User: The target is the major allergen from Styela, possibly just one domain of it.

Target sequence: MAFAGTYVLTGRVNYEKFAEASGATPEQIAKGKDVKPKTEITVNGDTYTVKRIFPNQTTTNTFTLGVPTELTLVEGKKAKATVTLEGGKLITQNENSKSVTELSGSELKETITFKGETMSRTSTRA

Starting minibinder: MSIYDEVIERLRELRREADDPDSRRNLRNYINEVRRAKRRGDDAELLKVASDMVAEAFAEDFDPPGLEDYRDIYNLVKRYYNRRH

This is the structural model for those sequences.
């Protein structure tokens, strides 16, 4: 499956404003610029498992396309979301945000809009 | 109650509410790091743990939550640290 693989973060766009909207302090924004998570995606049919691996924490979510799912967020909190595949892109919609995930060659690009700010991040297949 | 014990208690409350294995493990690990800082009396280590928690949390890109609980812990630790250093 096209999205399946392991990816390492290579860049972010509009990270600082997005992080500010999420409540980060200037010190934490500066520190967060050095955080380069790994993303592992496993695909079985229409079911996706996405694992985000940080130096001190990991999150894992499993969803099936088109099926409303309670996704686990940071701190262990839950958010309802439905992920669909539209035009080869994964679209995630929940109450507070929208994200679009697309693959171009070995490059995974994720675009997230939250509280009126939009960030994108780029990861390269490892 | 020490600052270290207060942070541990807040992290334990979060862990009690979490029902997924990753979150429970992440929170247990943070609790252990704060316990280590407490045994050493190392305020800078405590601040580093609190700062790392928030910095890694907002790097999550799927659905960035309001990071209120981690931010509250960080602000509490930062205020304590600034008073003493």
């Amino acid at each position: 499956m096209a999205f399946a693989g392991t990816y390492v973060l290579t860049g972010r766009v509009n990270y600082e404003k997005f992080a500010e909207a999420s409540g980060a302090t200037p010190e934490q924004i500066a520190k967060g610029k050095d955080v380069k998570p790994k993303t592992e995606i496993t695909v079985n049919g229409d079911t996706y498992t996405v694992k985000r691996i940080f130096p001190n924490q990991t999150t894992t979510n499993t969803f099936t396309l088109g099926v409303p799912t309670e996704l686990t967020l940071v701190e262990g909190k839950k958010a309802k979301a439905t992920v669909t595949l539209e035009g080869g892109k994964l679209i995630t919609q929940n109450e507070n945000s929208k994200s679009v995930t697309e693959l171009s060659g070995s490059e995974l690009k994720e675009t997230i809009t939250f509280k009126g700010e939009t960030m994108s991040r780029t990861s390269t297949r490892a | 109650m020490s600052i270290y014990d207060e942070v541990i208690e807040r992290l334990r409350e979060l862990r009690r509410e979490a029902d997924d294995p990753d979150s429970r493990r992440n929170l247990r690990n943070y609790i252990n790091e704060v316990r280590r800082a407490k045994r050493r009396g190392d305020d800078a280590e405590l601040l580093k743990v609190a700062s790392d928690m928030v910095a890694e949390a907002f790097a999550e890109d799927f659905d960035p939550p309001g990071l209120e609980d981690y931010r509250d812990i960080y602000n509490l630790v930062k205020r304590y640290y600034n008073r003493r250093h």

Expert: Every structure and binding outcome here comes from prediction rather than measurement.

User: The first variant has D19→E and S23→K. Binder D19 forms a salt bridge with target K78, and S23 grazes target T72, L73 and G76. What happens?

Expert: Predicted affinity is much lower, so the start remains the running best. Neither new residue holds a contact, and binder E56 loses some of its hold on target P55 and N56. The longer side chains may fit poorly here.

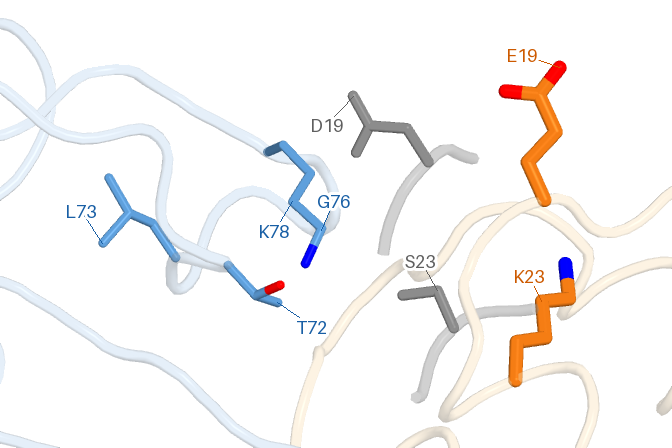
S23→K and D19→E near target T72, L73, G76 and K78, with old side chains gray, new ones orange and target residues blue. Here and below, any dashes link polar atoms that lie close in one sampled model; the text follows the consensus of the predictions, so the two can differ.

User: What about L67→G? This binder loop leucine rests on target V74.

Expert: The modelled interaction gets stronger, making this the running best. Glycine only brushes target V74 and E75, while binder Y74 gains contact with target E27. A more flexible loop may let its neighbours settle better.

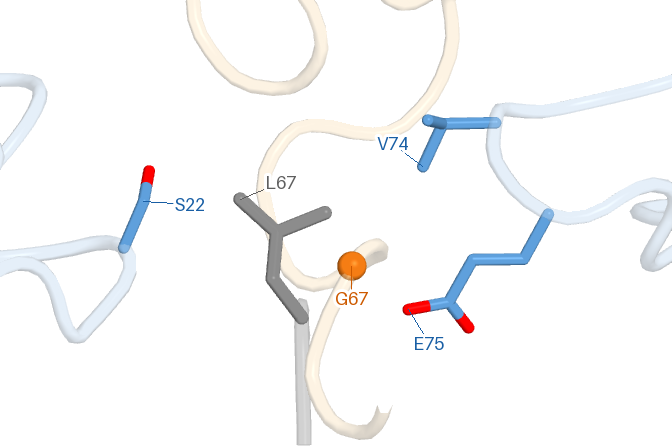
L67→G beside target S22, V74 and E75.

User: Next come S23→T, E60→R and D63→E. Binder S23 skims the target, E60 pairs with target R12 and R121, and D63 touches target L73.

Expert: The set is expected to reduce affinity and is dropped. T23 meets target E75 and G76, and E63 keeps L73. R60 lies against target F54, T59 and V74 without the salt bridges. Reversing a charge near arginines could be costly, though that mutation isn't isolated.

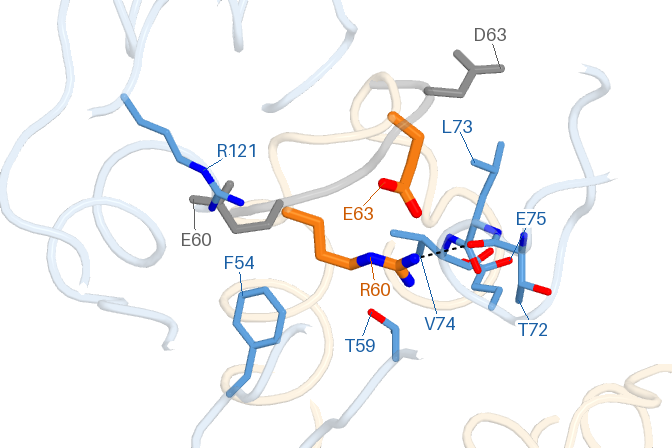
E60→R and D63→E among target F54, T59, L73, V74 and R121.

User: And L14→N, D22→R and V54→Y? Binder L14 lies near target E75 and K77, D22 hydrogen-bonds to target T60, and V54 touches target Q28.

Expert: They are predicted to be very harmful and are discarded. No reliable binding arrangement emerges, so the cause is uncertain. Arginine cannot accept hydrogen bonds as aspartate does, and tyrosine may crowd the interface.

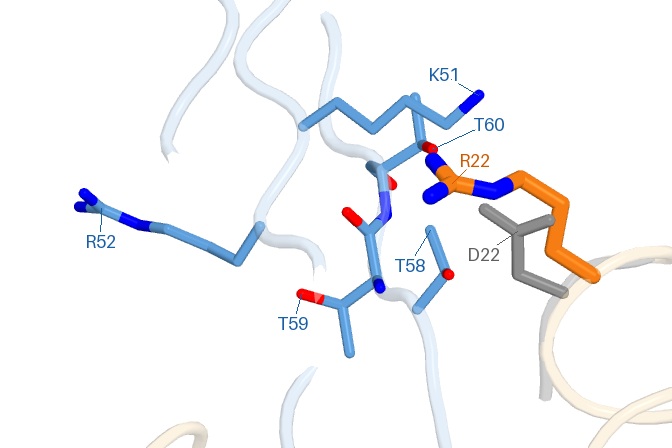
D22→R near target R52, T58, T59 and T60, with the variant laid onto the earlier design's pose.

User: How about P64→A with D69→L? Binder P64 contacts target I112 and F114. D69 bridges to target K77 but sits near the like-charged E75.

Expert: Predicted affinity is lower, and neither is kept. A64 retains only F114, while L69 keeps a backbone hydrogen bond to E75 but gives up the salt bridge. Either loss could contribute.

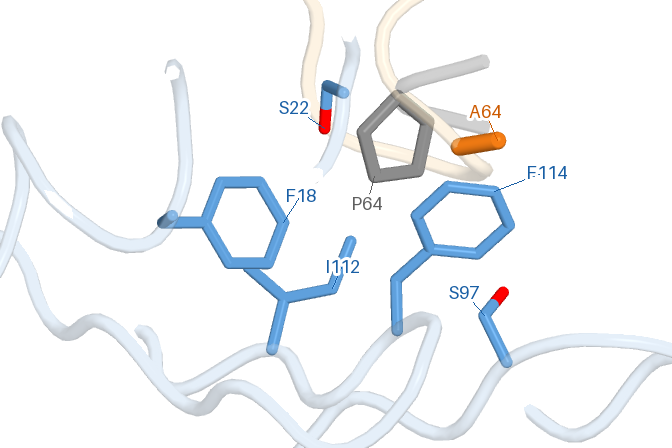
P64→A facing target F18, S97, I112 and F114.

User: What does F62→T do? The binder's ring leans on target L71.

Expert: It is predicted to be harmless, but no improvement, so F62 stays. Threonine just reaches target L73, and binder D61 gains a salt bridge with target R12, perhaps offsetting the lost packing.

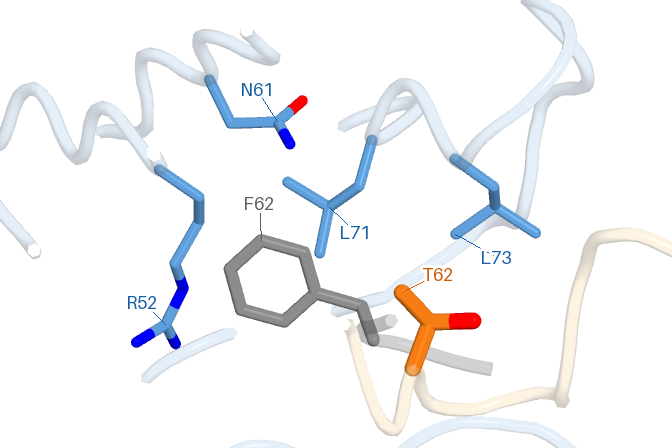
F62→T near target R52, N61, L71 and L73.

User: And D61→V? Binder D61 touches target L73 and hydrogen-bonds to the backbone of target V74.

Expert: Predicted affinity hardly moves, and the running best stands. Valine contacts target R121 instead, and binder A59 gains a backbone hydrogen bond to that arginine. One set of contacts seems to replace another.

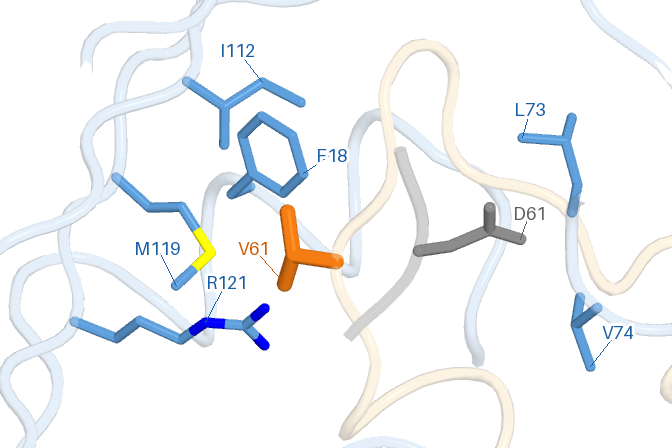
D61→V among target F18, L73, V74, I112 and R121.

User: Next is D22→E with L27→Y. Binder D22 touches target T58 and hydrogen-bonds to T60, while L27 grazes target E75.

Expert: The modelled interaction gets weaker, so both are dropped. E22 preserves the T60 bonds and adds target T59, Y27 finds no lasting partner, and binder E56 loses target Q57. The extra bulk may nudge the binder out of position.

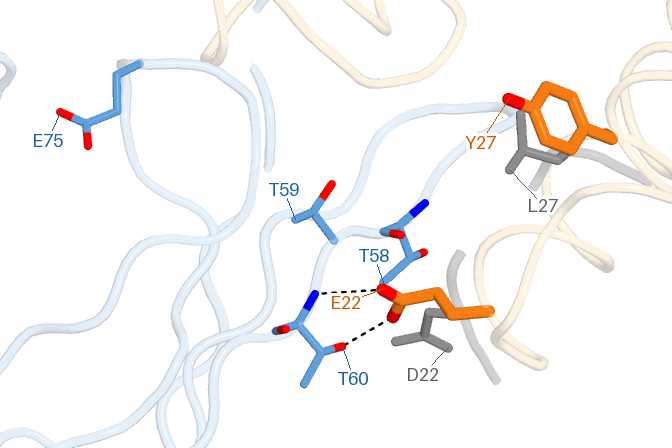
D22→E and L27→Y with target T58, T59, T60 and E75.

User: What about F58→L and D63→I? Binder F58 sits against target A24, and D63 against target L73.

Expert: This pair is expected to enhance affinity and becomes the running best. L58 touches target A24 and Q28, and I63 nestles among target L71, L73 and A79. That greasy patch plausibly prefers isoleucine to a charge, although the two mutations share the credit.

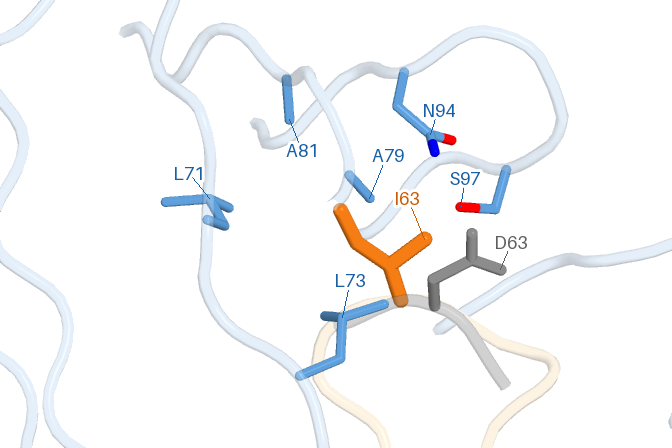
D63→I beside target L71, L73 and A79.

User: Then L14→Y and A55→T? Binder L14 now contacts target E75, and A55 contacts target K31.

Expert: Predicted affinity is lower, so they are set aside. Y14 lets go of the target. T55 stays on K31, but binder S51 and V54 no longer pack against that lysine. Branched threonine may be awkward in this helix.

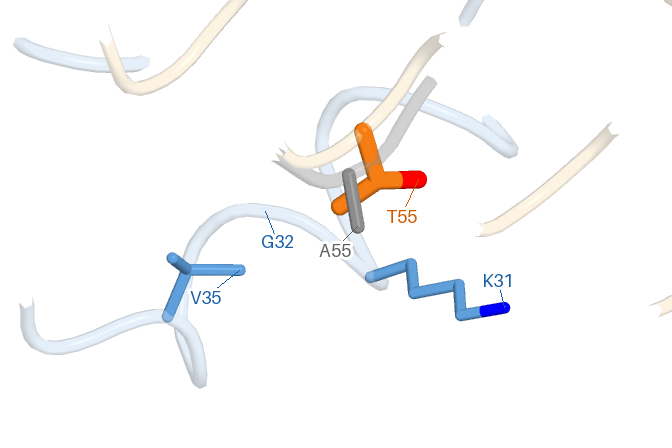
A55→T near target K31, G32 and V35.

User: Consider A59→E, E60→D and D69→L. Binder A59 touches target V35 and F54, E60 also touches F54, and D69 pairs with target K77.

Expert: The modelled interaction is about as strong as before, and none is adopted. E59 forms salt bridges with target R12 and R121, but D60 shifts to target L73 and L69 loses K77. Gains and losses may cancel.

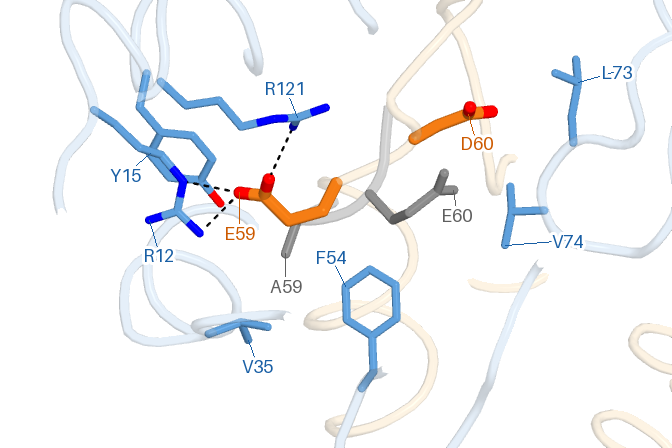
A59→E and E60→D among target R12, V35, F54, L73 and R121.

User: What of L58→K alone? The binder's leucine lies against target A24 and Q28.

Expert: It is predicted to be harmful, so L58 stays. Lysine keeps A24 and hydrogen-bonds to the backbone of target S22, but loses Q28. This spot between target helices probably suits an uncharged, hydrophobic side chain better.

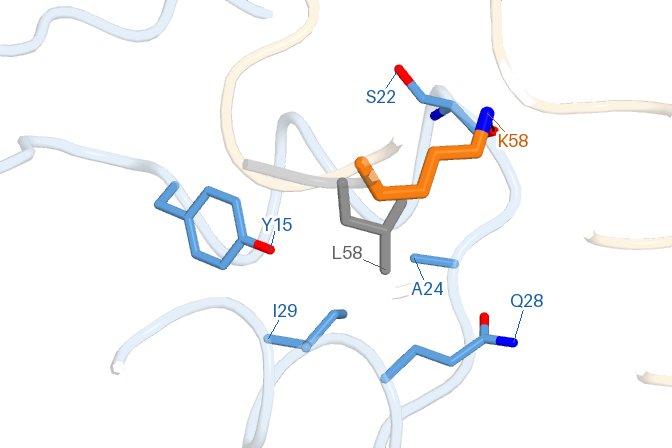
L58→K near target S22, A24 and Q28.

User: Now A59→E, D61→V and P64→A together. Binder A59 touches target V35 and F54, D61 skims target F18, I112 and R121, and P64 contacts target F18, S97, I112 and F114.

Expert: Predicted affinity is higher, and all three enter the running best. E59 bridges to target R12 and R121, V61 settles on F18 and I112, and A64 keeps F114. Binder F62 also gains a backbone hydrogen bond to target S99. Valine may fill the space proline vacates. None of these mutations brought a gain in earlier variants, so context seems to matter.

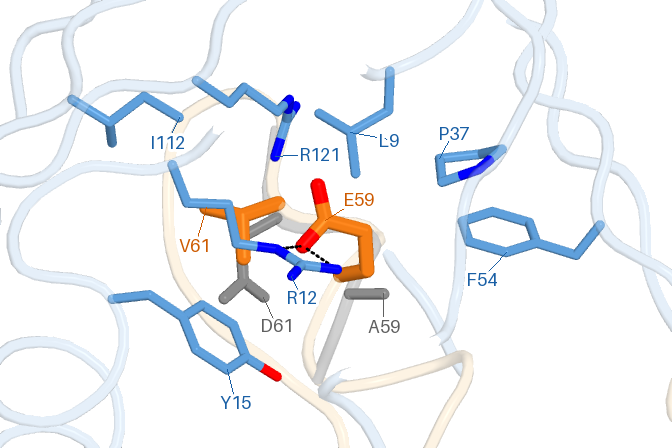
A59→E and D61→V among target R12, P37, F54, I112 and R121.

User: How do F62→T and D69→L fare on this background? Binder F62 now contacts target N61, F63 and S99, and D69 still pairs with target K77.

Expert: Predicted affinity is essentially unchanged, so the running best holds. T62 moves to target L73, and L69 keeps its backbone bond to target E75. Neither the ring nor the salt bridge looks essential, perhaps because losing the acid also relieves repulsion from E75.

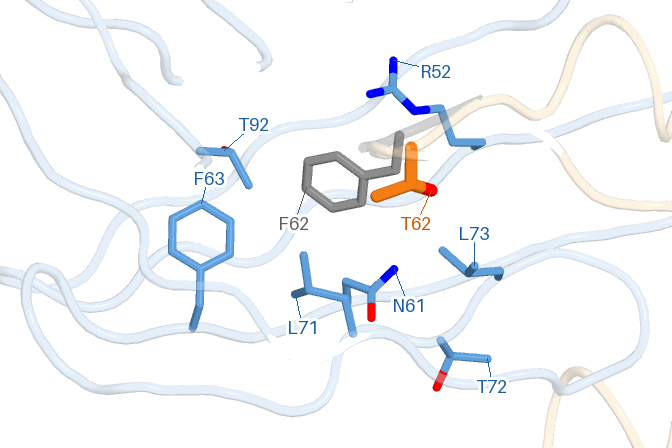
F62→T near target N61, F63 and L73.

User: Next are S23→A, D52→S and A57→V. Binder S23 grazes target T72, L73 and G76, D52 grazes target N56, and A57 rests on target V74.

Expert: The modelled interaction gets weaker, and they are rejected. Their own contacts change little and don't explain the result. Elsewhere, binder Y30 loses its hydrogen bond to target Q57, and D22 loses target T58.

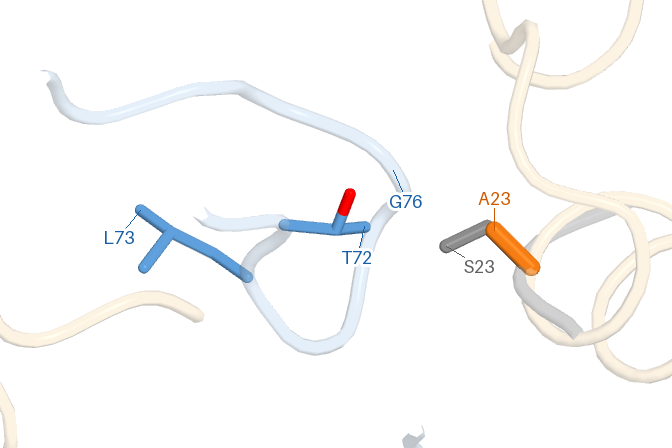
S23→A beside target T72, L73 and G76.

User: And E33→M? Binder E33 only brushes target N56.

Expert: It is predicted to be harmless, with no gain to carry forward. Methionine stays just as distant from N56, suggesting that this rim position contributes little.

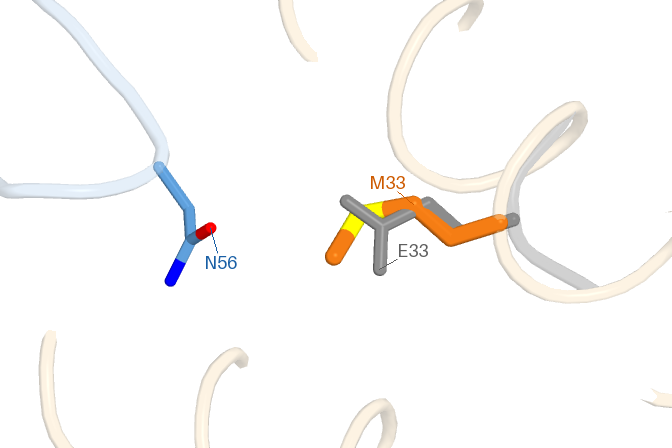
E33→M near target N56.

User: What about E60→W, I63→L and R71→Q? Binder E60 bridges to target R52 and hydrogen-bonds to T59. I63 contacts target T92, S97 and K98, and R71 engages target S22, A24 and Q28.

Expert: These are expected to reduce affinity and aren't kept. W60 lies on target T59, L73 and V74 with no salt bridge, L63 shifts to target L71 and L73, and Q71 holds only Q28. Binder F62 also loses its bond to target S99. The lost polar contacts probably outweigh the new packing.

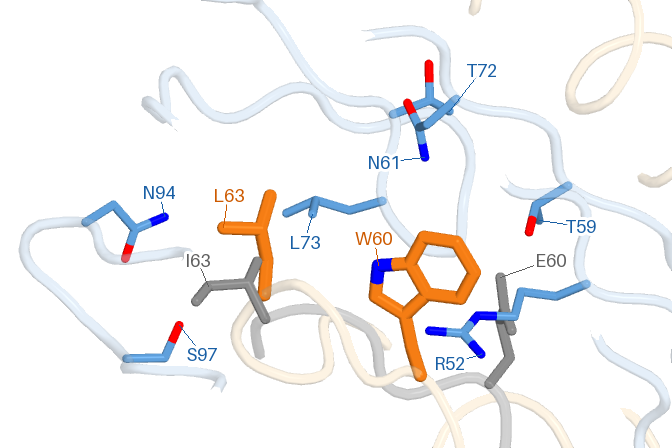
I63→L and E60→W among target R52, T59, L73 and S97.

User: Then V54→I and Y74→K? Binder V54 touches target Q28. Binder Y74 hydrogen-bonds to target E27 and lies across E27, Q28 and K31.

Expert: Predicted affinity is far lower, so both are discarded. I54 keeps Q28, and K74 forms a salt bridge with E27, but the ring's packing disappears and binder R71 loosens. An exposed ion pair is probably a poor substitute for tyrosine, though I54 may share the blame.

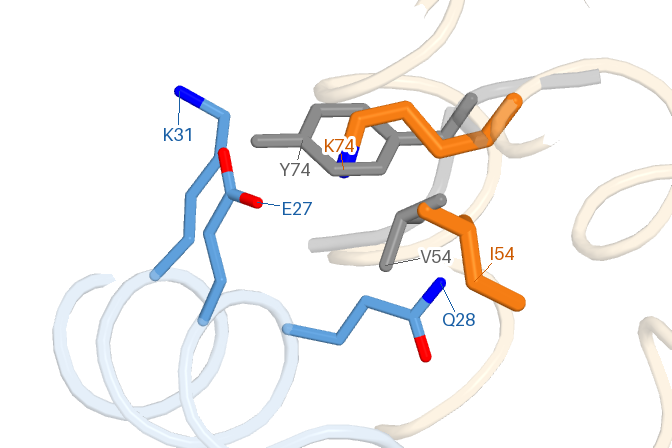
Y74→K and V54→I against target E27, Q28 and K31.

User: And S51→N, A64→S and N75→W? Binder S51 touches target K31, A64 touches target F114, and N75 hydrogen-bonds to target Q28.

Expert: The combination is predicted to be harmful and is dropped. N51 hydrogen-bonds to target E27 and Q28, and W75 moves to target T25. S64 only skims F114, while binder I63 loses target S97 and K98. A polar serine may unsettle the loop on this hydrophobic surface.

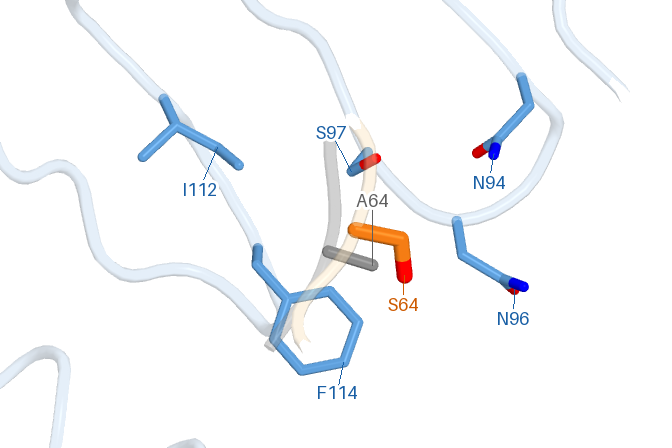
A64→S near target N94, S97, I112 and F114.

User: Which design is best overall?

Expert: The one carrying L67→G, F58→L, D63→I, A59→E, D61→V and P64→A. Its predicted affinity is far higher than the start's, and its interface is modelled with confidence.

Final sequence: MSIYDEVIERLRELRREADDPDSRRNLRNYINEVRRAKRRGDDAELLKVASDMVAEALEEVFIAPGGEDYRDIYNLVKRYYNRRH

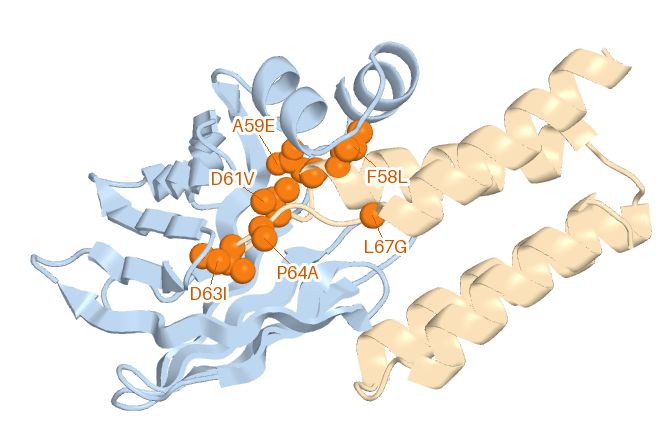
The final complex, with the target pale blue, the binder pale orange and side chains that differ from the start as orange spheres.

User: What does this target want from a binder?

Expert: The predictions favor acids at binder 59 and 60, facing target R12, R121 and R52, followed by a largely nonpolar loop. There, V61 meets target F18 and I112, I63 lies along target T92, S97 and K98, A64 touches target F114, and glycine does better than leucine at 67.

Against the target's helices, they favor hydrophobic L58, with binder R71 and aromatic Y74 around target E27, Q28 and K31. Binder D22, N26, Y30 and E56 supply hydrogen bonds along target N56 to T60, and D19 pairs with target K78. Positions 33, 62 and 69 appear more tolerant.

They argue against lysine at binder 58 and, less certainly because those mutations came in groups, against replacing Y74, removing the acid at 60, or enlarging residues 19, 22, 23 and 54.